User: Which surface of this YqcC-like domain-containing protein does the nanobody cover?

Target: MHDINKISAILDEIEHELQALEHWGGEKKRPRAQAFLSTAPFCIDTMEFHQWLEYVLVAKMRQMIKEGKPLPSKMLLHTAAQEYWRGNWAKYRKLIGVLRKLDECFK

Starting nanobody: QLQLVESGGGLVQAGGSLRLSCTASGSTRAMGWFRQGPGKEREFVAVIFVSSGLKYYVDSVKGRFTISRDNAKNTLYLQMNSLKSEDTAVYYCAAAPPGSNYLSYWGKGTRVTVSS

In silico complex, binder last:
């Protein structure tokens, strides 16, 4: 099933790497409510990928863990991250690796 | 700056096919299709990433619609087969320019009407 402690630690790693990249915006930079109504994958029409990671992925996963809700059965973030940061893989290498670790928790 | 011009919309019978095109005036990192039906909010249809060819579709069109791109012409296509009345909408092309992580440029749209 899912190792909640391992997943929570990976979410902390994602936050740390986003902070190191100066991409973690906190409540001050949270997108407007309408941005979250997107029907596109990763909200590609309303926010940057790093914003989707912070305000959708990390936030939702932490809430589900806190509420004891079932986590998703599958996760495919690594491929999306490689595509979004194509041409900048050296800068994003650590974060892409952490996202791969998260994917591997969801088999 | 980046200009997107859609074409190929029209009137088609249910069960029929139609092919939409969108030409970009410059380089793009990703291109996609969205649609807005009568009285509805705009919704995602499909997206393709230019370099890898990676594609995503909304569930309601999987197996019926195919997104593709002619990289040499900066032209995006949407092949729409087995059309249904609920596919009636204005279809918009959207694109992410080089250096962008999201679809920030939009065309004016092309109308598709599927009659019963």
């Amino acid at each position: 099933m899912h190792d909640i402690n391992k997943i929570s630690a990976i979410l902390d790693e994602i936050e740390h790497e986003l902070q190191a990249l100066e991409h973690w915006g906190g409540e001050k930079k949270r997108p407007r409510a309408q941005a979250f109504l997107s029907t596109a994958p990763f909200c590609i029409d309303t926010m940057e990928f790093h914003q989707w990671l912070e305000y959708v992925l990390v936030a939702k996963m932490r809430q589900m863990i806190k509420e004891g809700k079932p986590l998703p059965s599958k996760m495919l973030l690594h491929t999306a991250a490689q595509e979004y940061w194509r041409g900048n893989w050296a800068k994003y290498r650590k974060l892409i690796g952490v996202l791969r670790k998260l994917d591997e928790c969801f088999k | 700056q980046l200009q997107l011009v859609e074409s190929g919309g029209g009137l088609v019978q249910a069960g029929g096919s139609l092919r939409l095109s969108c030409t970009a005036s410059g380089s793009t990192r990703a291109m996609g299709w969205f649609r807005q039906g009568p009285g509805k909010e705009r919704e995602f249809v499909a997206v393709i990433f230019v370099s890898s060819g990676l594609k995503y579709y909304v569930d309601s069109v999987k197996g019926r619609f195919t997104i593709s791109r002619d990289n040499a012409k900066n032209t995006l296509y949407l092949q729409m087969n087995s059309l249904k009345s609920e596919d009636t909408a204005v279809y918009y092309c959207a694109a992410a320019p080089p250096g962008s992580n999201y679809l920030s440029y939009w065309g004016k749209g092309t109308r598709v009407t599927v009659s019963s």

Reply: It covers a mostly looped stretch of the target from Thr39 to Phe49, and a helix bearing Glu83 and Tyr84 that runs into a loop at Arg86. Numbering is sequential along each chain, without an antibody scheme. All structures and outcomes here are computed predictions, untested by experiment.

User: What does R29V do in the binder's CDR1?

Reply: It ranks about the same as the parent, meaning the best design so far. Arg29 hydrogen-bonds to the target backbone at Glu83, Tyr84 and Arg86, whereas valine makes no lasting contact. Those bonds seem to add little here, and the parent stays.

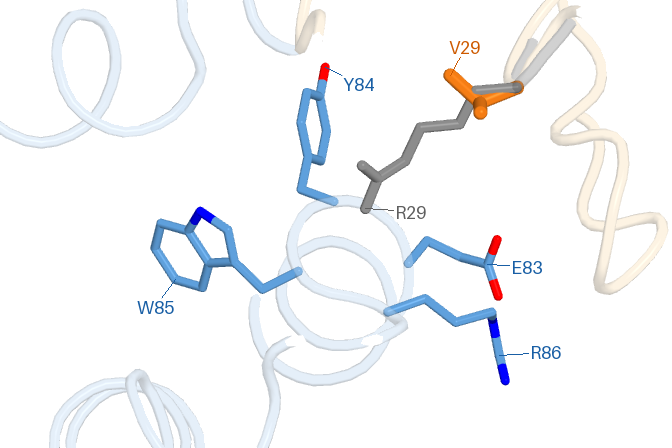
R29V is shown with target Glu83 to Arg86, the old side chain gray, the new one orange and the target blue. Dashes in these pictures mark polar contacts in a single prediction; only those that persist from model to model count as bonds in the text.

User: And S51T, in CDR2?

Reply: Predicted affinity is essentially unchanged, so Ser51 remains. Serine grazes target Glu83 and Arg86, while threonine, a methyl group larger, rests against Arg86 without evident benefit.

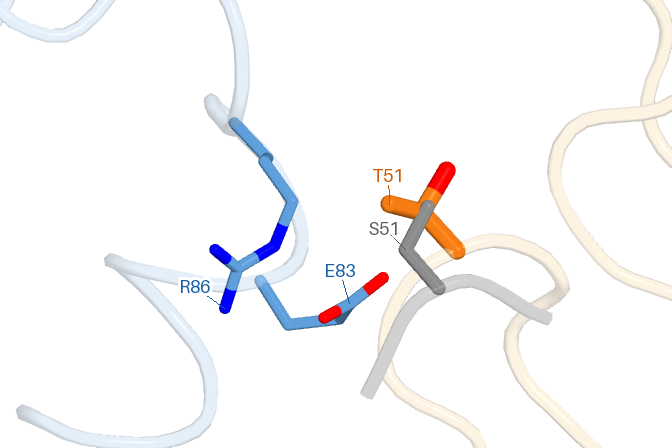
S51T is shown beside target Glu83 and Arg86.

User: What about N101T, in CDR3?

Reply: This substitution is expected to enhance affinity and is carried forward. Asparagine already hydrogen-bonds to target Glu48 and touches Tyr84. Threonine does so too, while also bonding to Glu48 through its backbone and to the backbone of target Phe49, a residue it packs against. Its short, branched side chain probably suits a site both polar and aromatic.

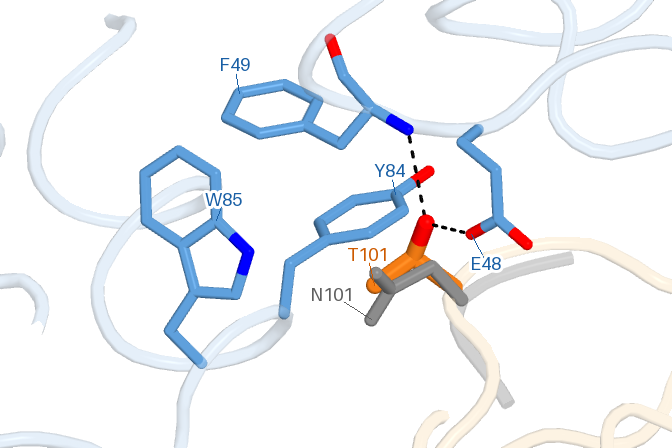
N101T appears with target Glu48, Phe49, Tyr84 and Trp85.

User: How does L103V fare, further along CDR3?

Reply: It ranks worse and is dropped. Valine preserves leucine's backbone hydrogen bond and packing with target Ile44 and adds contact with Asp45, but binder Phe49 loses touch with Ile44. The shorter side chain may fit this hydrophobic spot less well.

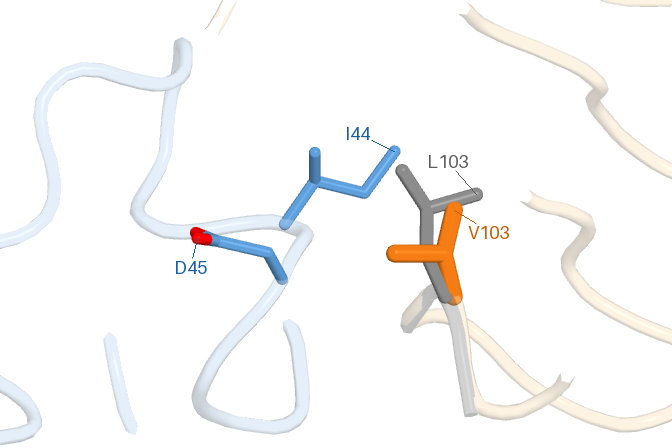
L103V is shown with target Ile44 and Asp45.

User: And its neighbor, Y102R?

Reply: The mutant ranks better and becomes the parent. Tyrosine lies against target Met47 and Glu48; arginine also reaches Thr46 and hydrogen-bonds to the Asp45 backbone. Binder Ser100 gains a bond to target Glu48 as well. A long, positive side chain plausibly suits this acidic loop.

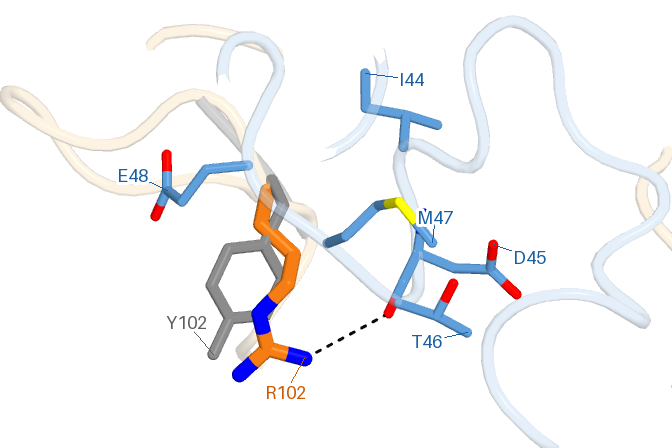
Y102R appears alongside target Ile44 to Glu48.

User: What happens with S51G?

Reply: The ranking holds steady, and serine stays. Glycine skims target Glu83 and Arg86 much as serine does, suggesting that the hydroxyl contributes little in this parent.

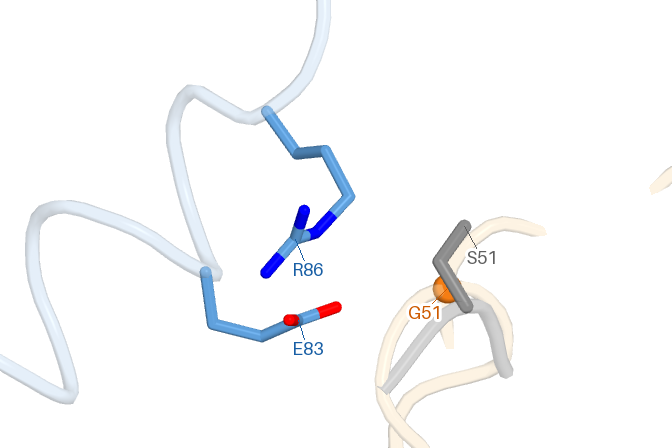
S51G is shown near target Glu83 and Arg86.

User: What does T101K do?

Reply: It is expected to reduce affinity, so Thr101 stays. Threonine's hydrogen bonds to target Glu48 and Phe49 give way to glancing contacts with Met47, Glu48, Tyr84 and Trp85. Binder Arg29 and Ser100 lose bonds too. Lysine's charge complements glutamate, but it is probably too long for this site.

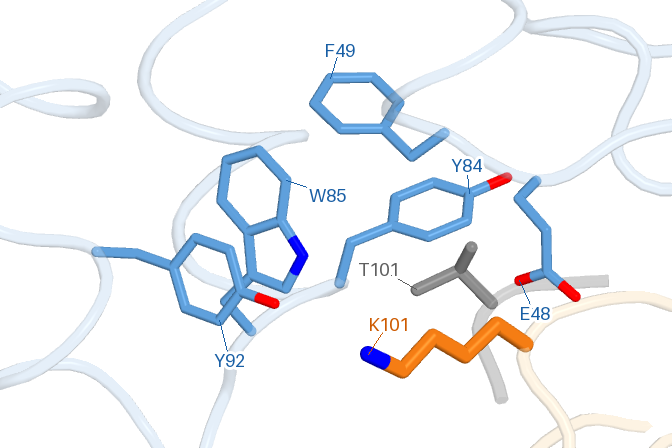
T101K appears with target Glu48, Phe49, Tyr84, Trp85 and Tyr92.

User: How about L103H?

Reply: It ranks level with the parent and is not kept. Histidine retains the backbone bond and packing with target Ile44. Binder Val47 replaces binder Phe49 against Ile44, while binder Arg29 gains packing with target Tyr84 and binder Ser51 bonds to target Arg86. Gains and losses may cancel.

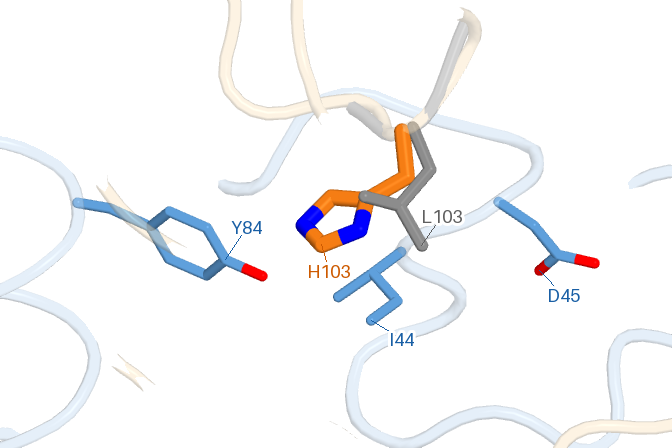
L103H is shown with target Ile44, Asp45 and Tyr84.

User: And R102G/L103K together?

Reply: That mutant ranks far worse and is set aside. The parent's residues hold target Ile44 through Glu48, but the mutant cannot be placed reliably, so its contacts are unknown. Glycine may loosen CDR3, and lysine may suit Ile44 poorly, though neither can be blamed alone.

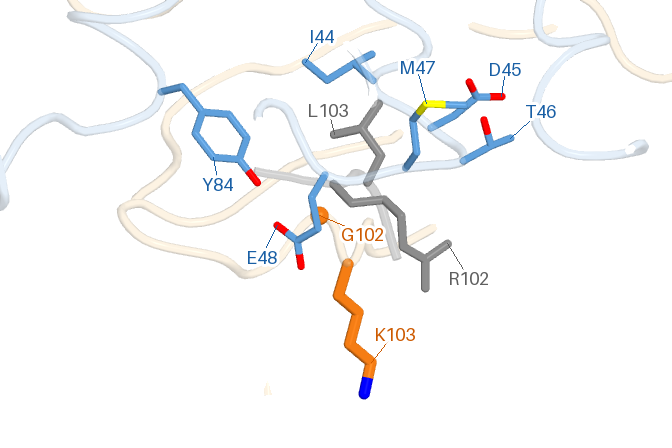
R102G/L103K appears with target Ile44 to Glu48 and Tyr84.

User: What about S52G, in CDR2?

Reply: Enhanced affinity is expected, making this the new parent. Serine's hydrogen bond to target Glu83 is replaced by one from the glycine backbone. Binder Ser51 and Leu54 settle against target Arg86 and Thr79, respectively. Binder Arg42 loses a salt bridge to target Asp45, however, and Arg102 its contact with target Glu48. Removing the side chain may let CDR2 sit closer to the helix.

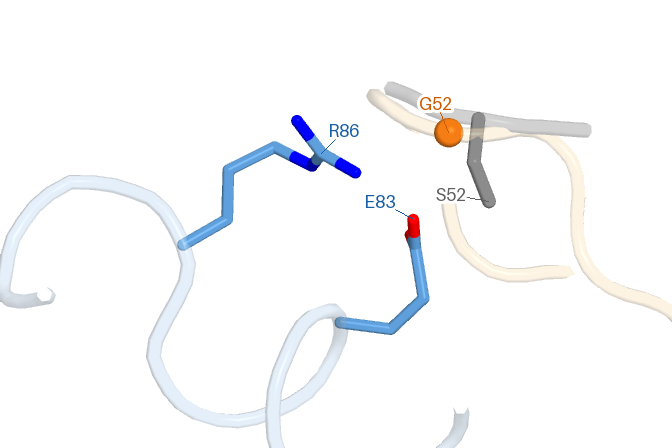
S52G is shown beside target Glu83 and Arg86.

User: How does L103H do in this parent?

Reply: Again the ranking hardly moves, and leucine stays. Histidine holds target Ile44 as leucine does, while binder Phe49 loses it. CDR2 trades contacts, with Ser51 bonding to target Glu83 in place of Gly52, apparently for no net gain.

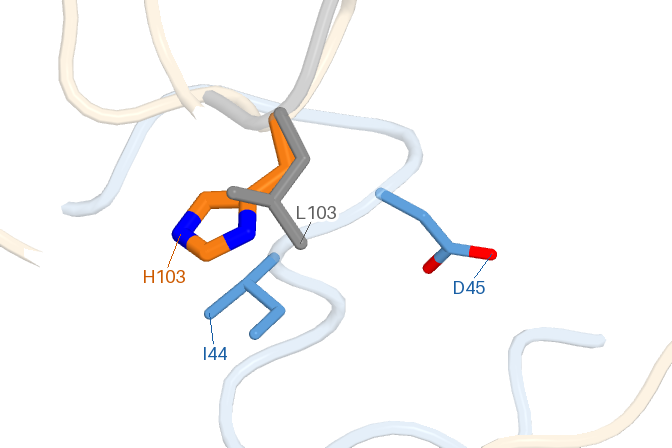
L103H appears with target Ile44 and Asp45.

User: What comes of R29K/R102I?

Reply: Predicted affinity is similar, leaving the parent in place. Lys29 keeps the bond to the backbone of target Tyr84 but not Arg86. Ile102 lies against target Asp45, Met47 and Glu48 without arginine's hydrogen bond, hinting that positive charge is not essential there.

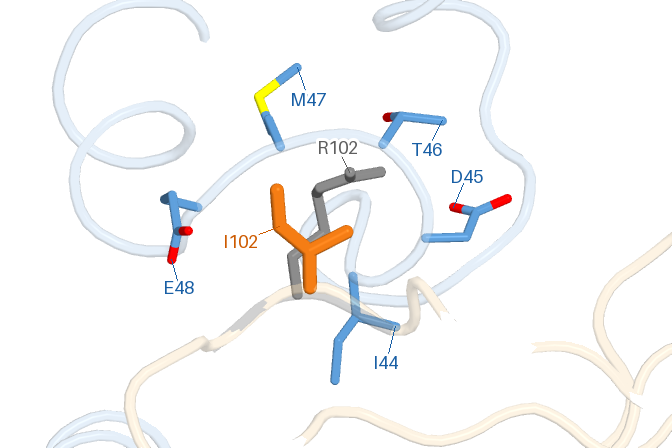
R102I is shown with target Ile44 to Glu48.

User: And L103Y?

Reply: A large reduction in affinity is expected, so leucine is retained. Tyrosine keeps the backbone bond and packing with target Ile44, but binder Phe49 loses Ile44, and binder Arg29 and Ser51 let go of target Arg86. The bulky ring may shift the binder. Still, other contacts form and histidine causes some of the same changes, so contacts do not explain the size of the drop.

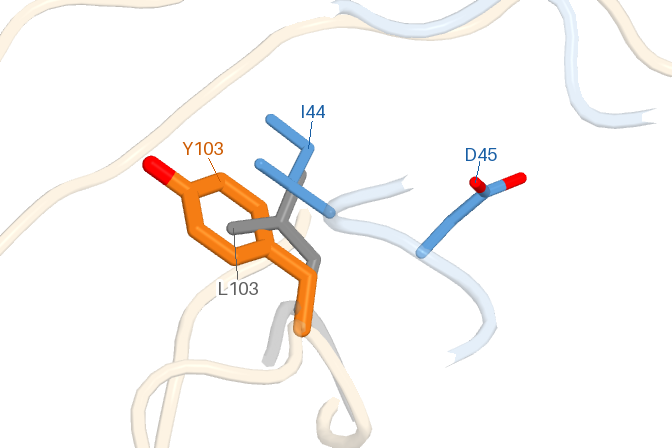
L103Y appears beside target Ile44 and Asp45.

User: What does Y56D/G99S do?

Reply: The pair ranks better, and both substitutions are carried forward. Just past CDR2, Tyr56 touches target Pro41 and Phe42, whereas aspartate touches only Pro41. CDR3 position 99 has no persistent contact either way. Elsewhere, binder Ser51 takes over the bond to target Glu83 from Gly52, and Arg102 regains target Glu48. These shifts offer no clear explanation, and neither substitution can take the credit alone.

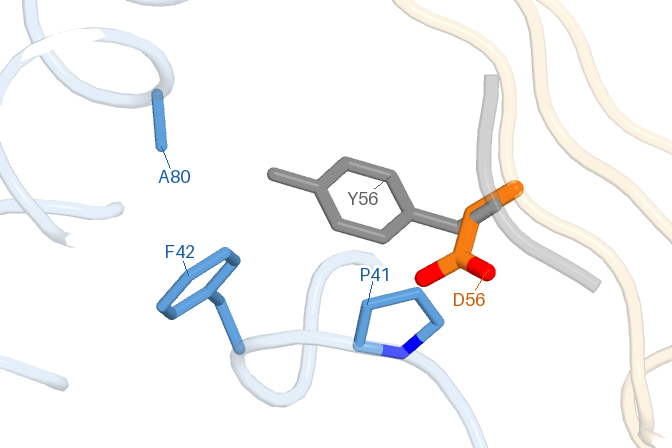
Y56D is shown with target Pro41, Phe42 and Ala80.

User: How does T101S compare?

Reply: It ranks worse, so threonine remains. Serine preserves the hydrogen bonds to target Glu48 and Phe49 and the contact with Tyr84, but no longer packs against Phe49. That points to threonine's methyl group as a useful part of the fit.

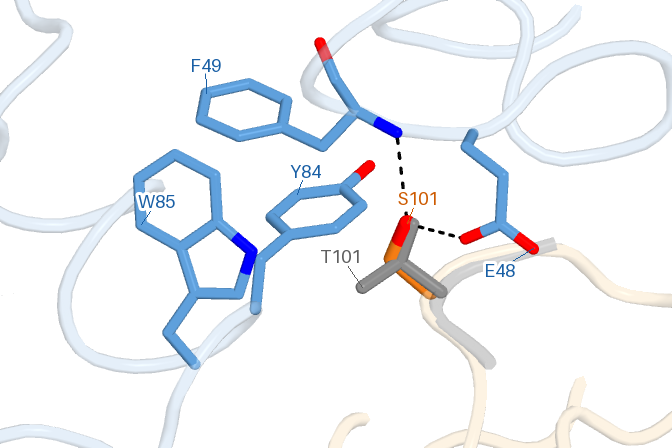
T101S appears with target Glu48, Phe49, Tyr84 and Trp85.

User: What about R29K alone?

Reply: No real change in affinity is expected, and arginine stays. Lysine again bonds to the target backbone at Tyr84 and gives up Arg86, a bond that appears dispensable.

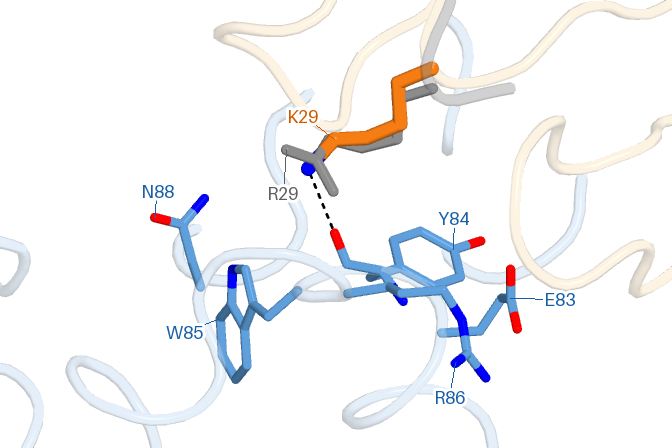
R29K is shown with target Glu83 to Arg86 and Asn88.

User: And R29M/T101M?

Reply: It ranks far worse and is discarded. Met29 has none of arginine's steady contacts. Met101 keeps its backbone bond to target Glu48 and touches Tyr84, but lacks threonine's hydroxyl bonds and its packing with target Phe49. The earlier mutants make position 101 the likelier cause, although this pair does not isolate it.

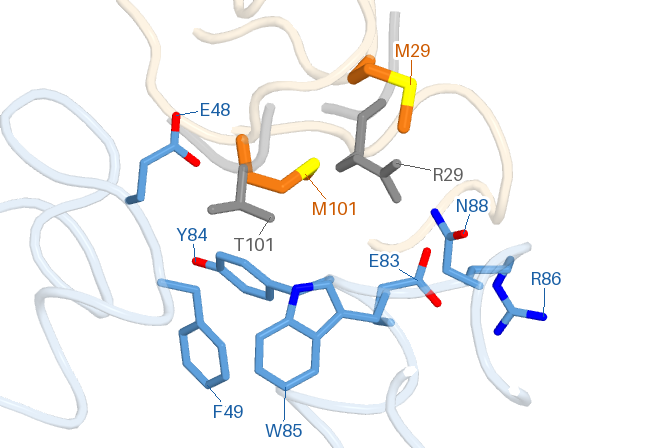
R29M/T101M appears with target Glu48, Phe49, Glu83 to Arg86 and Asn88.

User: What does F49L do in the binder's CDR2?

Reply: The mutant ranks alongside the parent and is not adopted. Leucine still lies against target Glu83 and Tyr84 but misses Ile44, which phenylalanine reaches. A smaller hydrophobic side chain seems adequate.

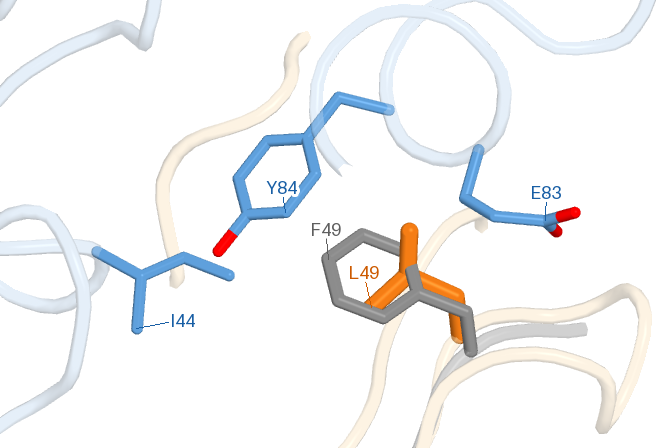
Binder F49L is shown with target Ile44, Glu83 and Tyr84.

User: Which design ranks best overall?

Reply: The one carrying S52G/Y56D/G99S/N101T/Y102R. It ranks far better than the start, and its interface is predicted with confidence.

Its sequence: QLQLVESGGGLVQAGGSLRLSCTASGSTRAMGWFRQGPGKEREFVAVIFVSGGLKDYVDSVKGRFTISRDNAKNTLYLQMNSLKSEDTAVYYCAAAPPSSTRLSYWGKGTRVTVSS

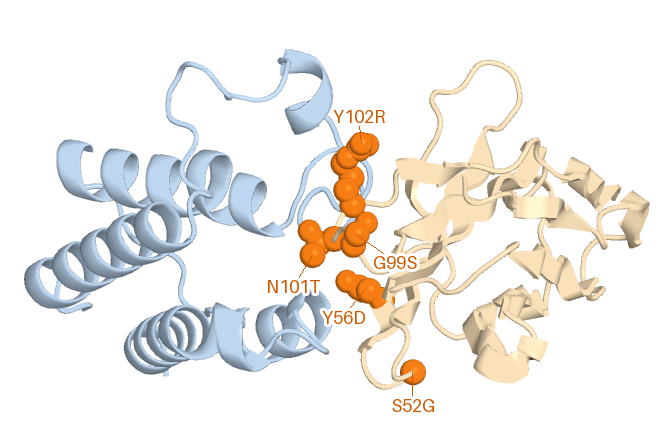
The final complex is shown with the target pale blue, the binder pale orange and side chains that differ from the start as orange spheres.

User: So what does this target want from a binder?

Reply: The predictions favor a CDR3 fitted closely to the target from Ile44 to Phe49. Binder position 101 does best with threonine, which offers a hydroxyl for hydrogen bonding and a methyl for target Phe49. At 102, arginine outranks tyrosine along the acidic loop, though isoleucine is tolerated alongside R29K. Position 103 pairs its backbone with target Ile44 and accepts leucine or histidine.

Around that core, binder Phe34, Phe44 and Trp106 cover target Thr39 to Pro41 and Asp45, though no mutant tests them. Near the helix, the predictions favor glycine at binder position 52 and allow phenylalanine or leucine at 49, while 29 and 51 tolerate the single substitutions tried. Binder Asp56 and Ser99 are supported only as a pair.

They disfavor lengthening binder residue 101 to lysine or trimming it to serine, valine and especially tyrosine at 103, and the combinations R102G/L103K and R29M/T101M.